Q: The target is UDP-N-acetylenolpyruvoylglucosamine reductase from Oceanobacillus: MKISSDILTPRDGNLKRPSQTNNASFQNLVQTQSEQLKTQEFTQMVKQITEQGDKLSRYRSFRELVKFKRMVKGFLEKATSEGYLLEKKQSFGMQGSRQLSTVKIIDEKIAKLAEDLMDEEKKTIDILGLIGEIKGLLVNIYT

The starting minibinder is: MDEEALEEAYRLIKAVEEAEDPEERKKKLRELVRFFIKNDFEDEDDIEIYIKIDKWLEKLFEDD

This is the structural model for those sequences.
């Protein structure tokens, strides 16, 4: 009779950890759907930023630049609130430094957009190129 | 809206208006644009300022 060694082995002990099999499958499903909804929201914001960028490149106006900047800043604020970017006080290690650098680079490119709008030598394609660089940085934040 | 930042914006606007030399006016206008981009002005009440800036920018590039 070796019933006690089979029954008393810690098979139930493994299951006493939060059930990884059933909870893991359910948590993976819920997390995947939540991630898809967030990705859809950010993709929609990038679409709106793209449309504003096209207006900015076409009209080359300060008003369109201000609107573009507001949309980009709104994206960054939402990315911070959703945990894709860290606040300055929460930056730790290499990841935090990279995220702070990305925001700084975006800010610098927006300032360069303002300079390029005031530069007679800059063409529509130069403006679109800089806007494309900004959009690429935004997409990289959430993908 | 930051009232101190808005007061500085009006000071810069006045400097653009008072500049008689085209190169001085262009310099002051660039300072104004940089100031607005550096600061977060969110209120749509500022749209008349943005229109004025656009008219100055358009005139400056027409002269060149």

A: Every structure and binding effect here is computed, not measured.

Q: Consider tyrosine in place of Phe36 and arginine in place of Ile53, where both original residues touch target Phe62. Does that raise, lower, or preserve predicted binding?

A: It lowers it sharply. No reliable pose emerges, so neither substitution can be singled out.

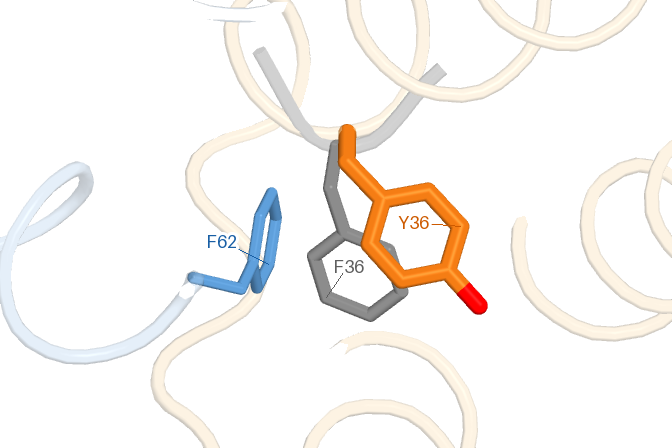
Tyrosine (orange) in place of Phe36 (gray), with target Phe62 (blue). Only one of the repeated predictions is pictured each time, with dashes for its possible hydrogen bonds; the discussion ignores those that don't recur across predictions.

Q: Binder Arg30 rests on target Met118, and binder Asp40 pairs with target Lys69. Is binding enhanced by methionine in place of Arg30 and glutamate in place of Asp40?

A: No, predicted binding is diminished. Methionine keeps its contact, but glutamate only grazes target Lys69 and Lys73, so the lost salt bridge may be responsible.

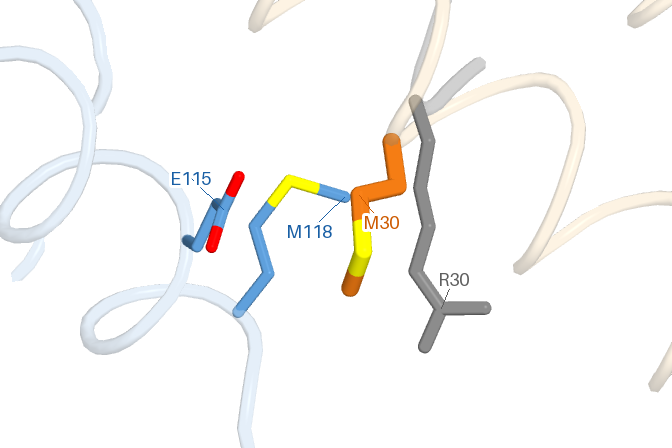
Methionine in place of Arg30, with target Glu115 and Met118.

Q: Does tryptophan in place of Leu57, which touches target Met118, improve binding, or is it a liability?

A: It greatly improves predicted binding, and this design becomes the parent for further substitutions. Tryptophan hydrogen-bonds to the backbone of target Arg60 and nestles against Ser61, Phe62, Leu65, Leu117 and Met118. Its broad ring probably fills a mostly hydrophobic hollow that leucine cannot span, while adding a hydrogen-bond donor.

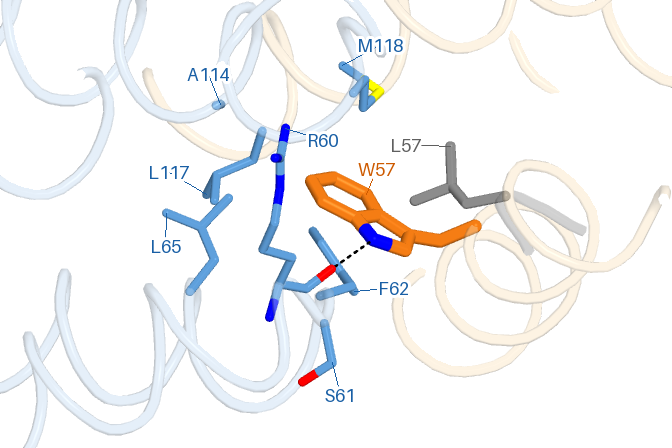
Tryptophan in place of Leu57, with target Arg60, Phe62, Leu65, Leu117 and Met118.

Q: Binder Tyr50 touches target Phe62 and Val66, and binder Ile53 shares Phe62. So if I introduce methionine in place of Tyr50 and tyrosine in place of Ile53, does binding go down?

A: Yes, predicted binding drops steeply. Both positions keep those partners, but binder Trp57 loses target Leu65, suggesting a disturbed fit around the tryptophan.

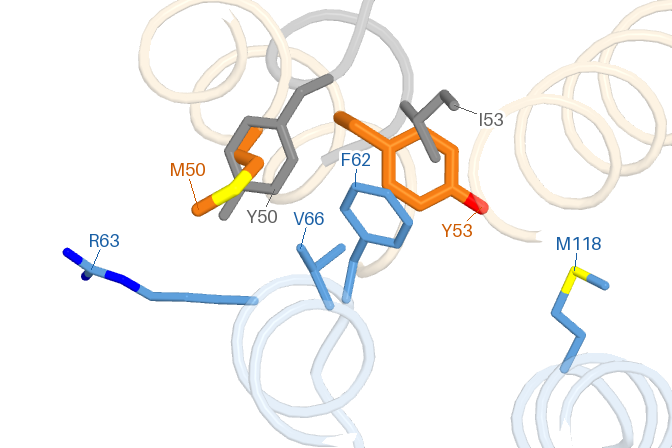
Methionine in place of Tyr50 and tyrosine in place of Ile53, with target Phe62 and Val66.

Q: Binder Arg34 pairs with target Glu108 and Glu115 and touches Ala111. Consider tyrosine in place of Arg34, with isoleucine in place of Trp57 in its hollow. Is predicted binding raised, lowered, or preserved?

A: Greatly lowered. Tyrosine touches target Ala111 and hydrogen-bonds to Glu115, while isoleucine reaches only target Met118. Losing tryptophan's contacts probably matters, though salt bridges disappear too.

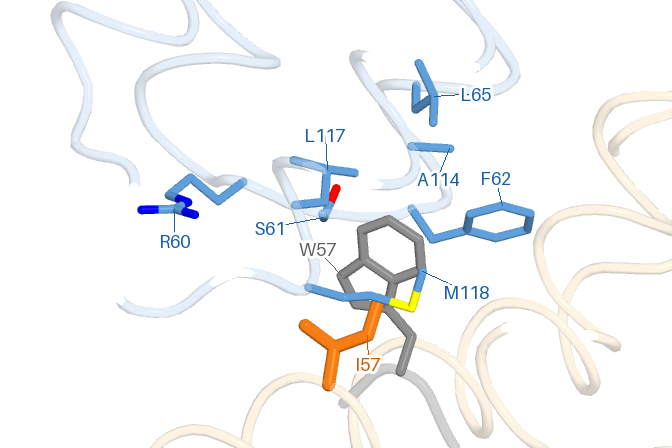
Isoleucine in place of Trp57, with target Arg60, Phe62, Leu65 and Met118.

Q: Is binding enhanced by leucine in place of the salt-bridging Arg34, plus tyrosine in place of Phe36, against target Phe62?

A: Yes, predicted binding is enhanced, and this becomes the parent. Leucine lies against target Ala111 and Glu115, and tyrosine keeps Phe62. Nonpolar packing may compensate for the salt bridges, but neither substitution is isolated. Tyrosine's acceptability here casts suspicion on arginine at 53 in the first design.

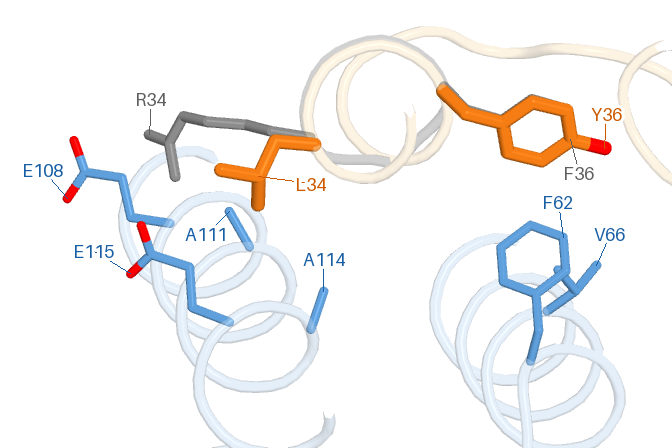
Leucine in place of Arg34 and tyrosine in place of Phe36, with target Phe62, Ala111 and Glu115.

Q: Binder Glu42 brushes target Arg70, and binder Asp54 brushes target Phe62 and Arg63. Do valine in place of Glu42 and glutamate in place of Asp54 improve binding, or are they a liability?

A: Neither; they're predicted to be neutral. Valine makes no lasting contact and glutamate keeps the same faint ones, so little seems at stake.

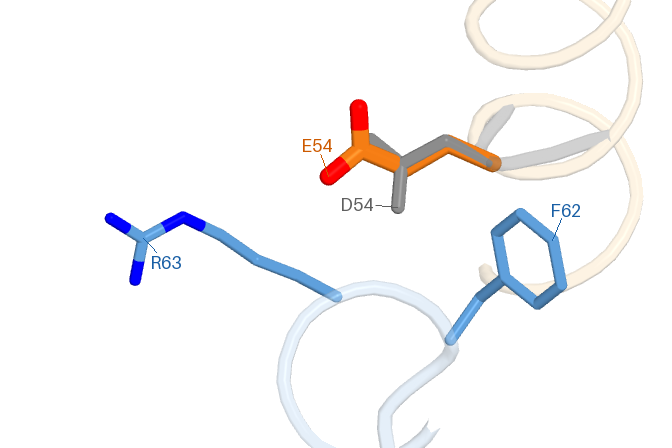
Glutamate in place of Asp54, with target Phe62 and Arg63.

Q: So if I introduce glycine in place of Asp40, target Lys69's partner, and leucine in place of Phe41, which has no stable contact, does binding go down?

A: No, predicted binding holds steady. Glycine skims Lys69, leucine stays clear, and binder Asp43 loses its salt bridge to target Arg70. The Asp40 bridge looks dispensable here, weakening that explanation for the second design.

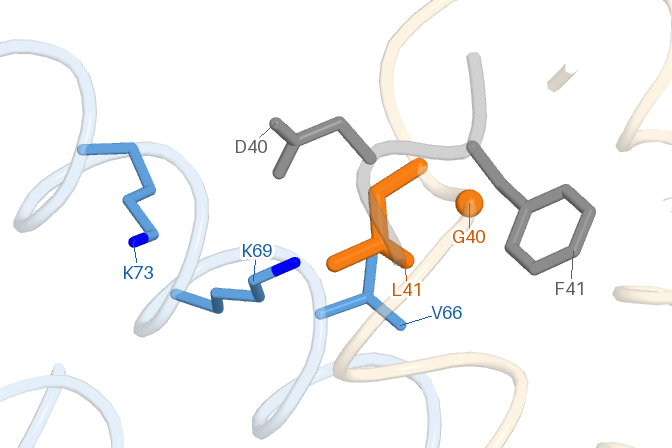
Glycine in place of Asp40 and leucine in place of Phe41, with target Val66, Lys69 and Lys73.

Q: Consider threonine in place of Asp21, in a loop off the interface. Does it raise, lower, or preserve predicted binding?

A: It preserves it, probably because threonine also stays away from the target.

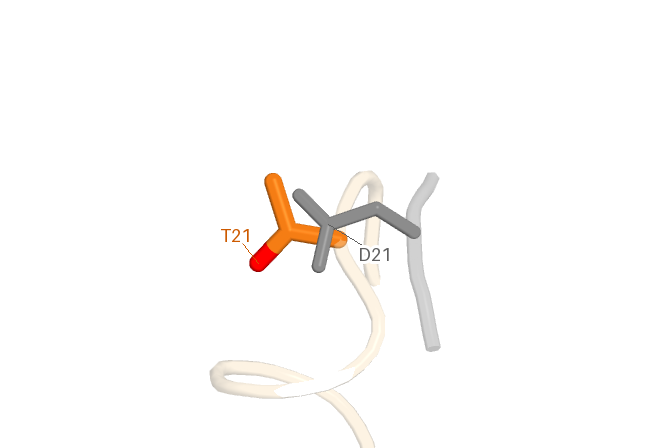
Threonine in place of Asp21, with no target residue nearby.

Q: Binder Ile37 touches target Leu65 and Lys69, and binder Ile53 touches target Phe62. Is binding enhanced by tyrosine in place of Ile37 and valine in place of Ile53?

A: No, predicted binding is much diminished. Tyrosine keeps target Lys69 and hydrogen-bonds to Asp107 but loses Leu65; valine still meets Phe62. Either substitution could weaken the hydrophobic packing.

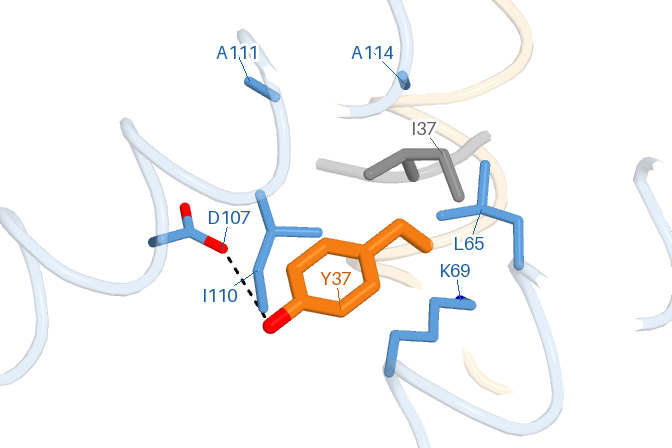
Tyrosine in place of Ile37, with target Leu65, Lys69 and Asp107.

Q: Does glutamine in place of Asp64, which has no regular target partner, improve binding, or is it a liability?

A: Neither; it's neutral in the predictions. Glutamine only grazes target Glu120, from a probably mobile chain end.

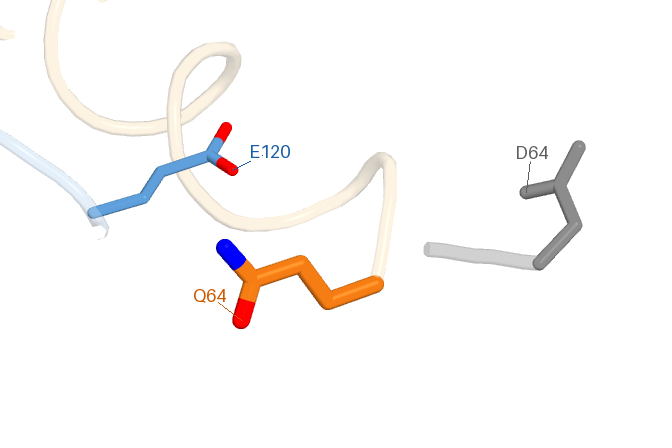
Glutamine in place of Asp64, with target Glu120 and the old binder overlaid on the new pose.

Q: So if I introduce only glutamate in place of Asp54, which skims target Phe62 and Arg63, does binding go down?

A: No, it's predicted to hold steady. The charge and light contacts persist, so either acid seems to serve.

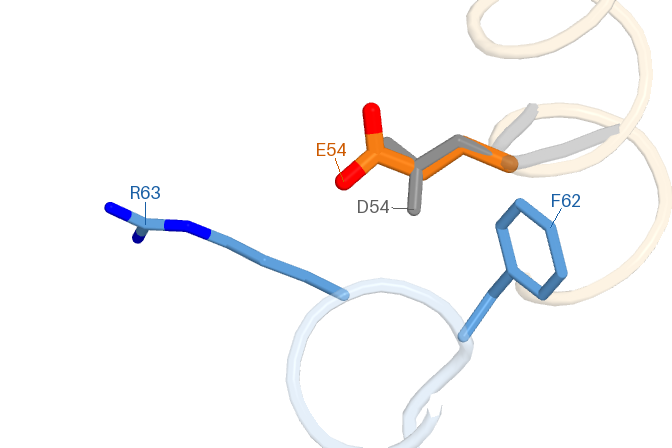
Glutamate in place of Asp54, with target Phe62 and Arg63.

Q: Consider glutamate in place of Lys59, which makes no lasting target contact. Does it raise, lower, or preserve predicted binding?

A: It raises it, making this design the parent. Glutamate also stays clear, so direct contact doesn't explain the gain. Elsewhere, binder Leu34 gains target Met118, binder Lys38 gains target Ala111, and binder Asp46 replaces Asp43 as target Arg70's partner. The charge reversal may shift how the helices sit.

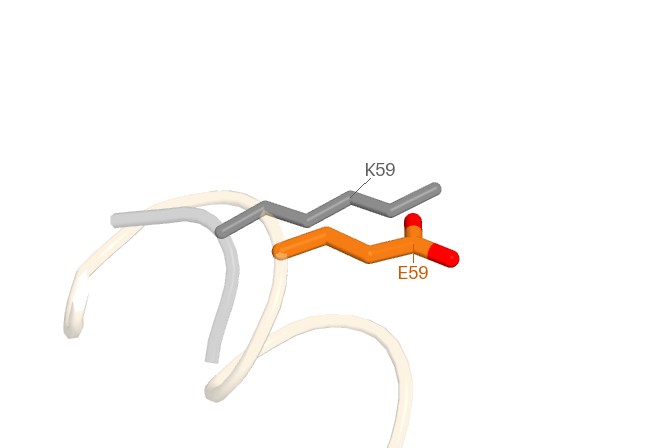
Glutamate in place of Lys59, with no target residue nearby.

Q: Binder Val33 touches target Met118, and binder Lys38 touches target Ala111. Is binding enhanced by methionine in place of Val33 and alanine in place of Lys38?

A: No, it's predicted to be diminished. Methionine reaches target Phe62, Ala114 and Met118, while alanine loses contact. Crowding at 33 or lost packing at 38 could be responsible.

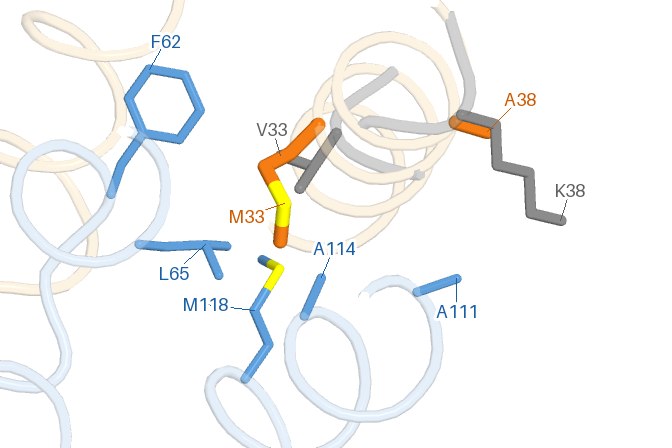
Methionine in place of Val33 and alanine in place of Lys38, with target Phe62, Ala111, Ala114 and Met118.

Q: Does methionine in place of Leu34, which rests on target Glu115 and Met118, improve binding, or is it a liability?

A: Neither; the predicted effect is neutral. Methionine adds target Ala111 and Ala114, but leucine apparently covers this patch well enough.

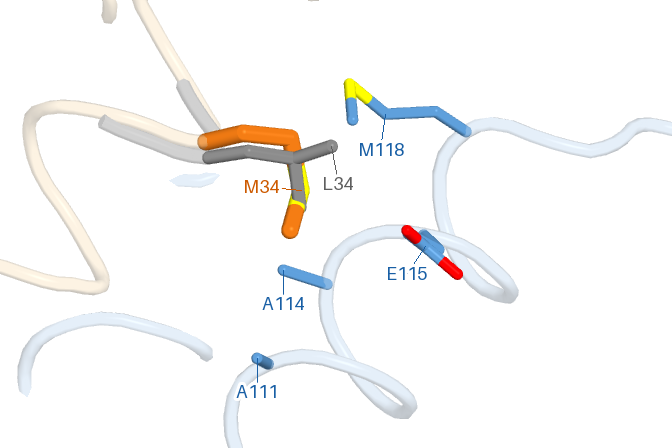
Methionine in place of Leu34, with target Ala111, Ala114, Glu115 and Met118.

Q: So if I introduce lysine in place of Glu20 and methionine in place of Trp56, both positions without stable target contacts, does binding go down?

A: No, modelled binding holds steady, probably because neither replacement engages the target.

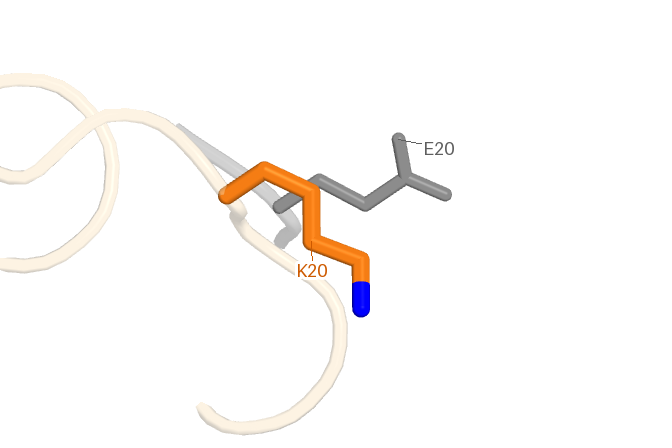
Lysine in place of Glu20, with no target residue nearby.

Q: Consider alanine in place of Asp54, which lightly touches target Phe62 and Arg63. Is predicted binding raised, lowered, or preserved?

A: Lowered. Alanine grazes only Phe62, and binder Asn39 loses its backbone hydrogen bond to target Lys69. Since glutamate is tolerated, negative charge near target Arg63 may help.

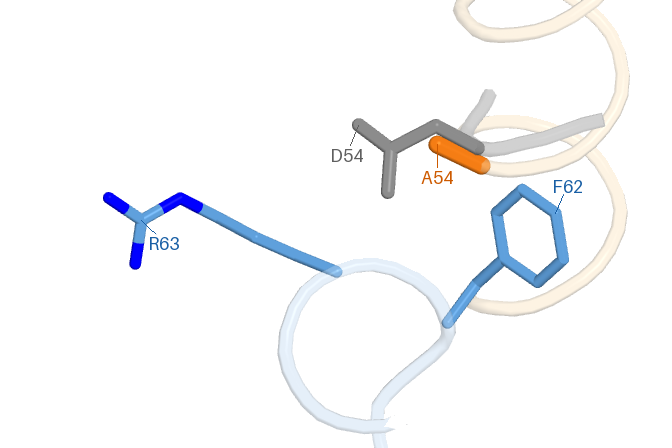
Alanine in place of Asp54, with target Phe62 and Arg63.

Q: Is binding enhanced by glutamate in place of Ile53, which sits against target Phe62?

A: No, predicted binding is severely diminished. Glutamate finds no stable contact, and binder Tyr50 loses target Phe62 and Arg63. Burying charge beside that aromatic ring is probably costly, as the design with arginine here also suggests.

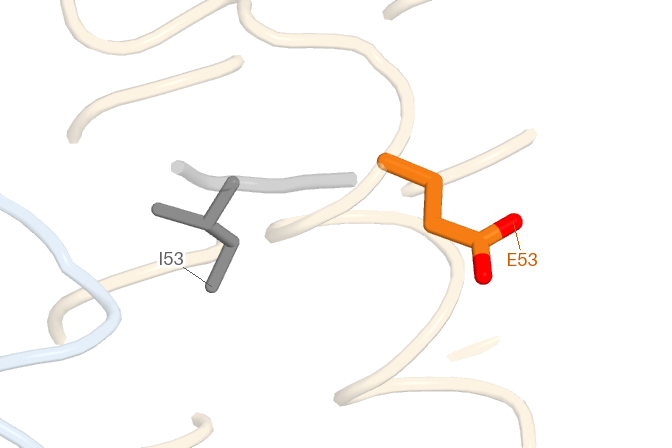
Glutamate in place of Ile53, with the old binder overlaid on the new pose and no target residue nearby.

Q: Which design is best overall?

A: The one with leucine in place of Arg34, tyrosine in place of Phe36, tryptophan in place of Leu57 and glutamate in place of Lys59. It is predicted to bind far better than the start: MDEEALEEAYRLIKAVEEAEDPEERKKKLRELVLFYIKNDFEDEDDIEIYIKIDKWWEELFEDD

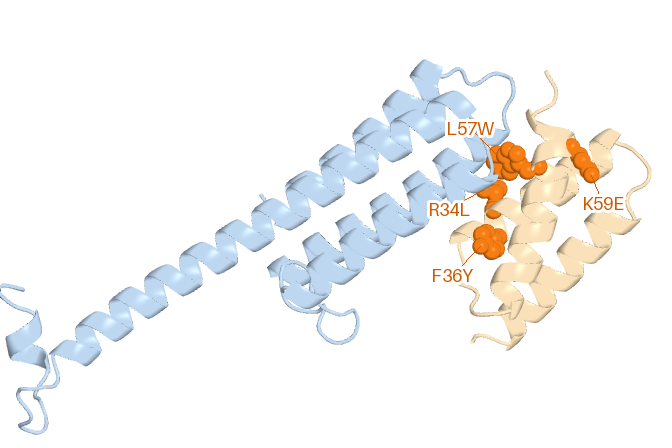
The final complex, with the target pale blue, the binder pale orange and changed side chains as orange spheres.

Q: What does this target want from a binder?

A: The predictions favor well-fitted hydrophobic cover over target Phe62, Leu65 and Met118. Binder Trp57 gives the clearest gain, combining broad packing with a hydrogen bond to the target's backbone. Around it, they favor keeping binder Val33, Ile37, Tyr50 and Ile53, with an aromatic ring at 36, though of these only 53 is varied alone. Leucine or methionine suits 34, an acid suits 54, and glutamate at 59 appears to help indirectly.

They argue against charge at 53, a smaller aliphatic residue at 57, or alanine at 54, and less firmly against extra bulk at 33, 37 or 53. The salt bridges from binder positions 34 and 40 look expendable, and added contacts alone don't ensure better predicted binding.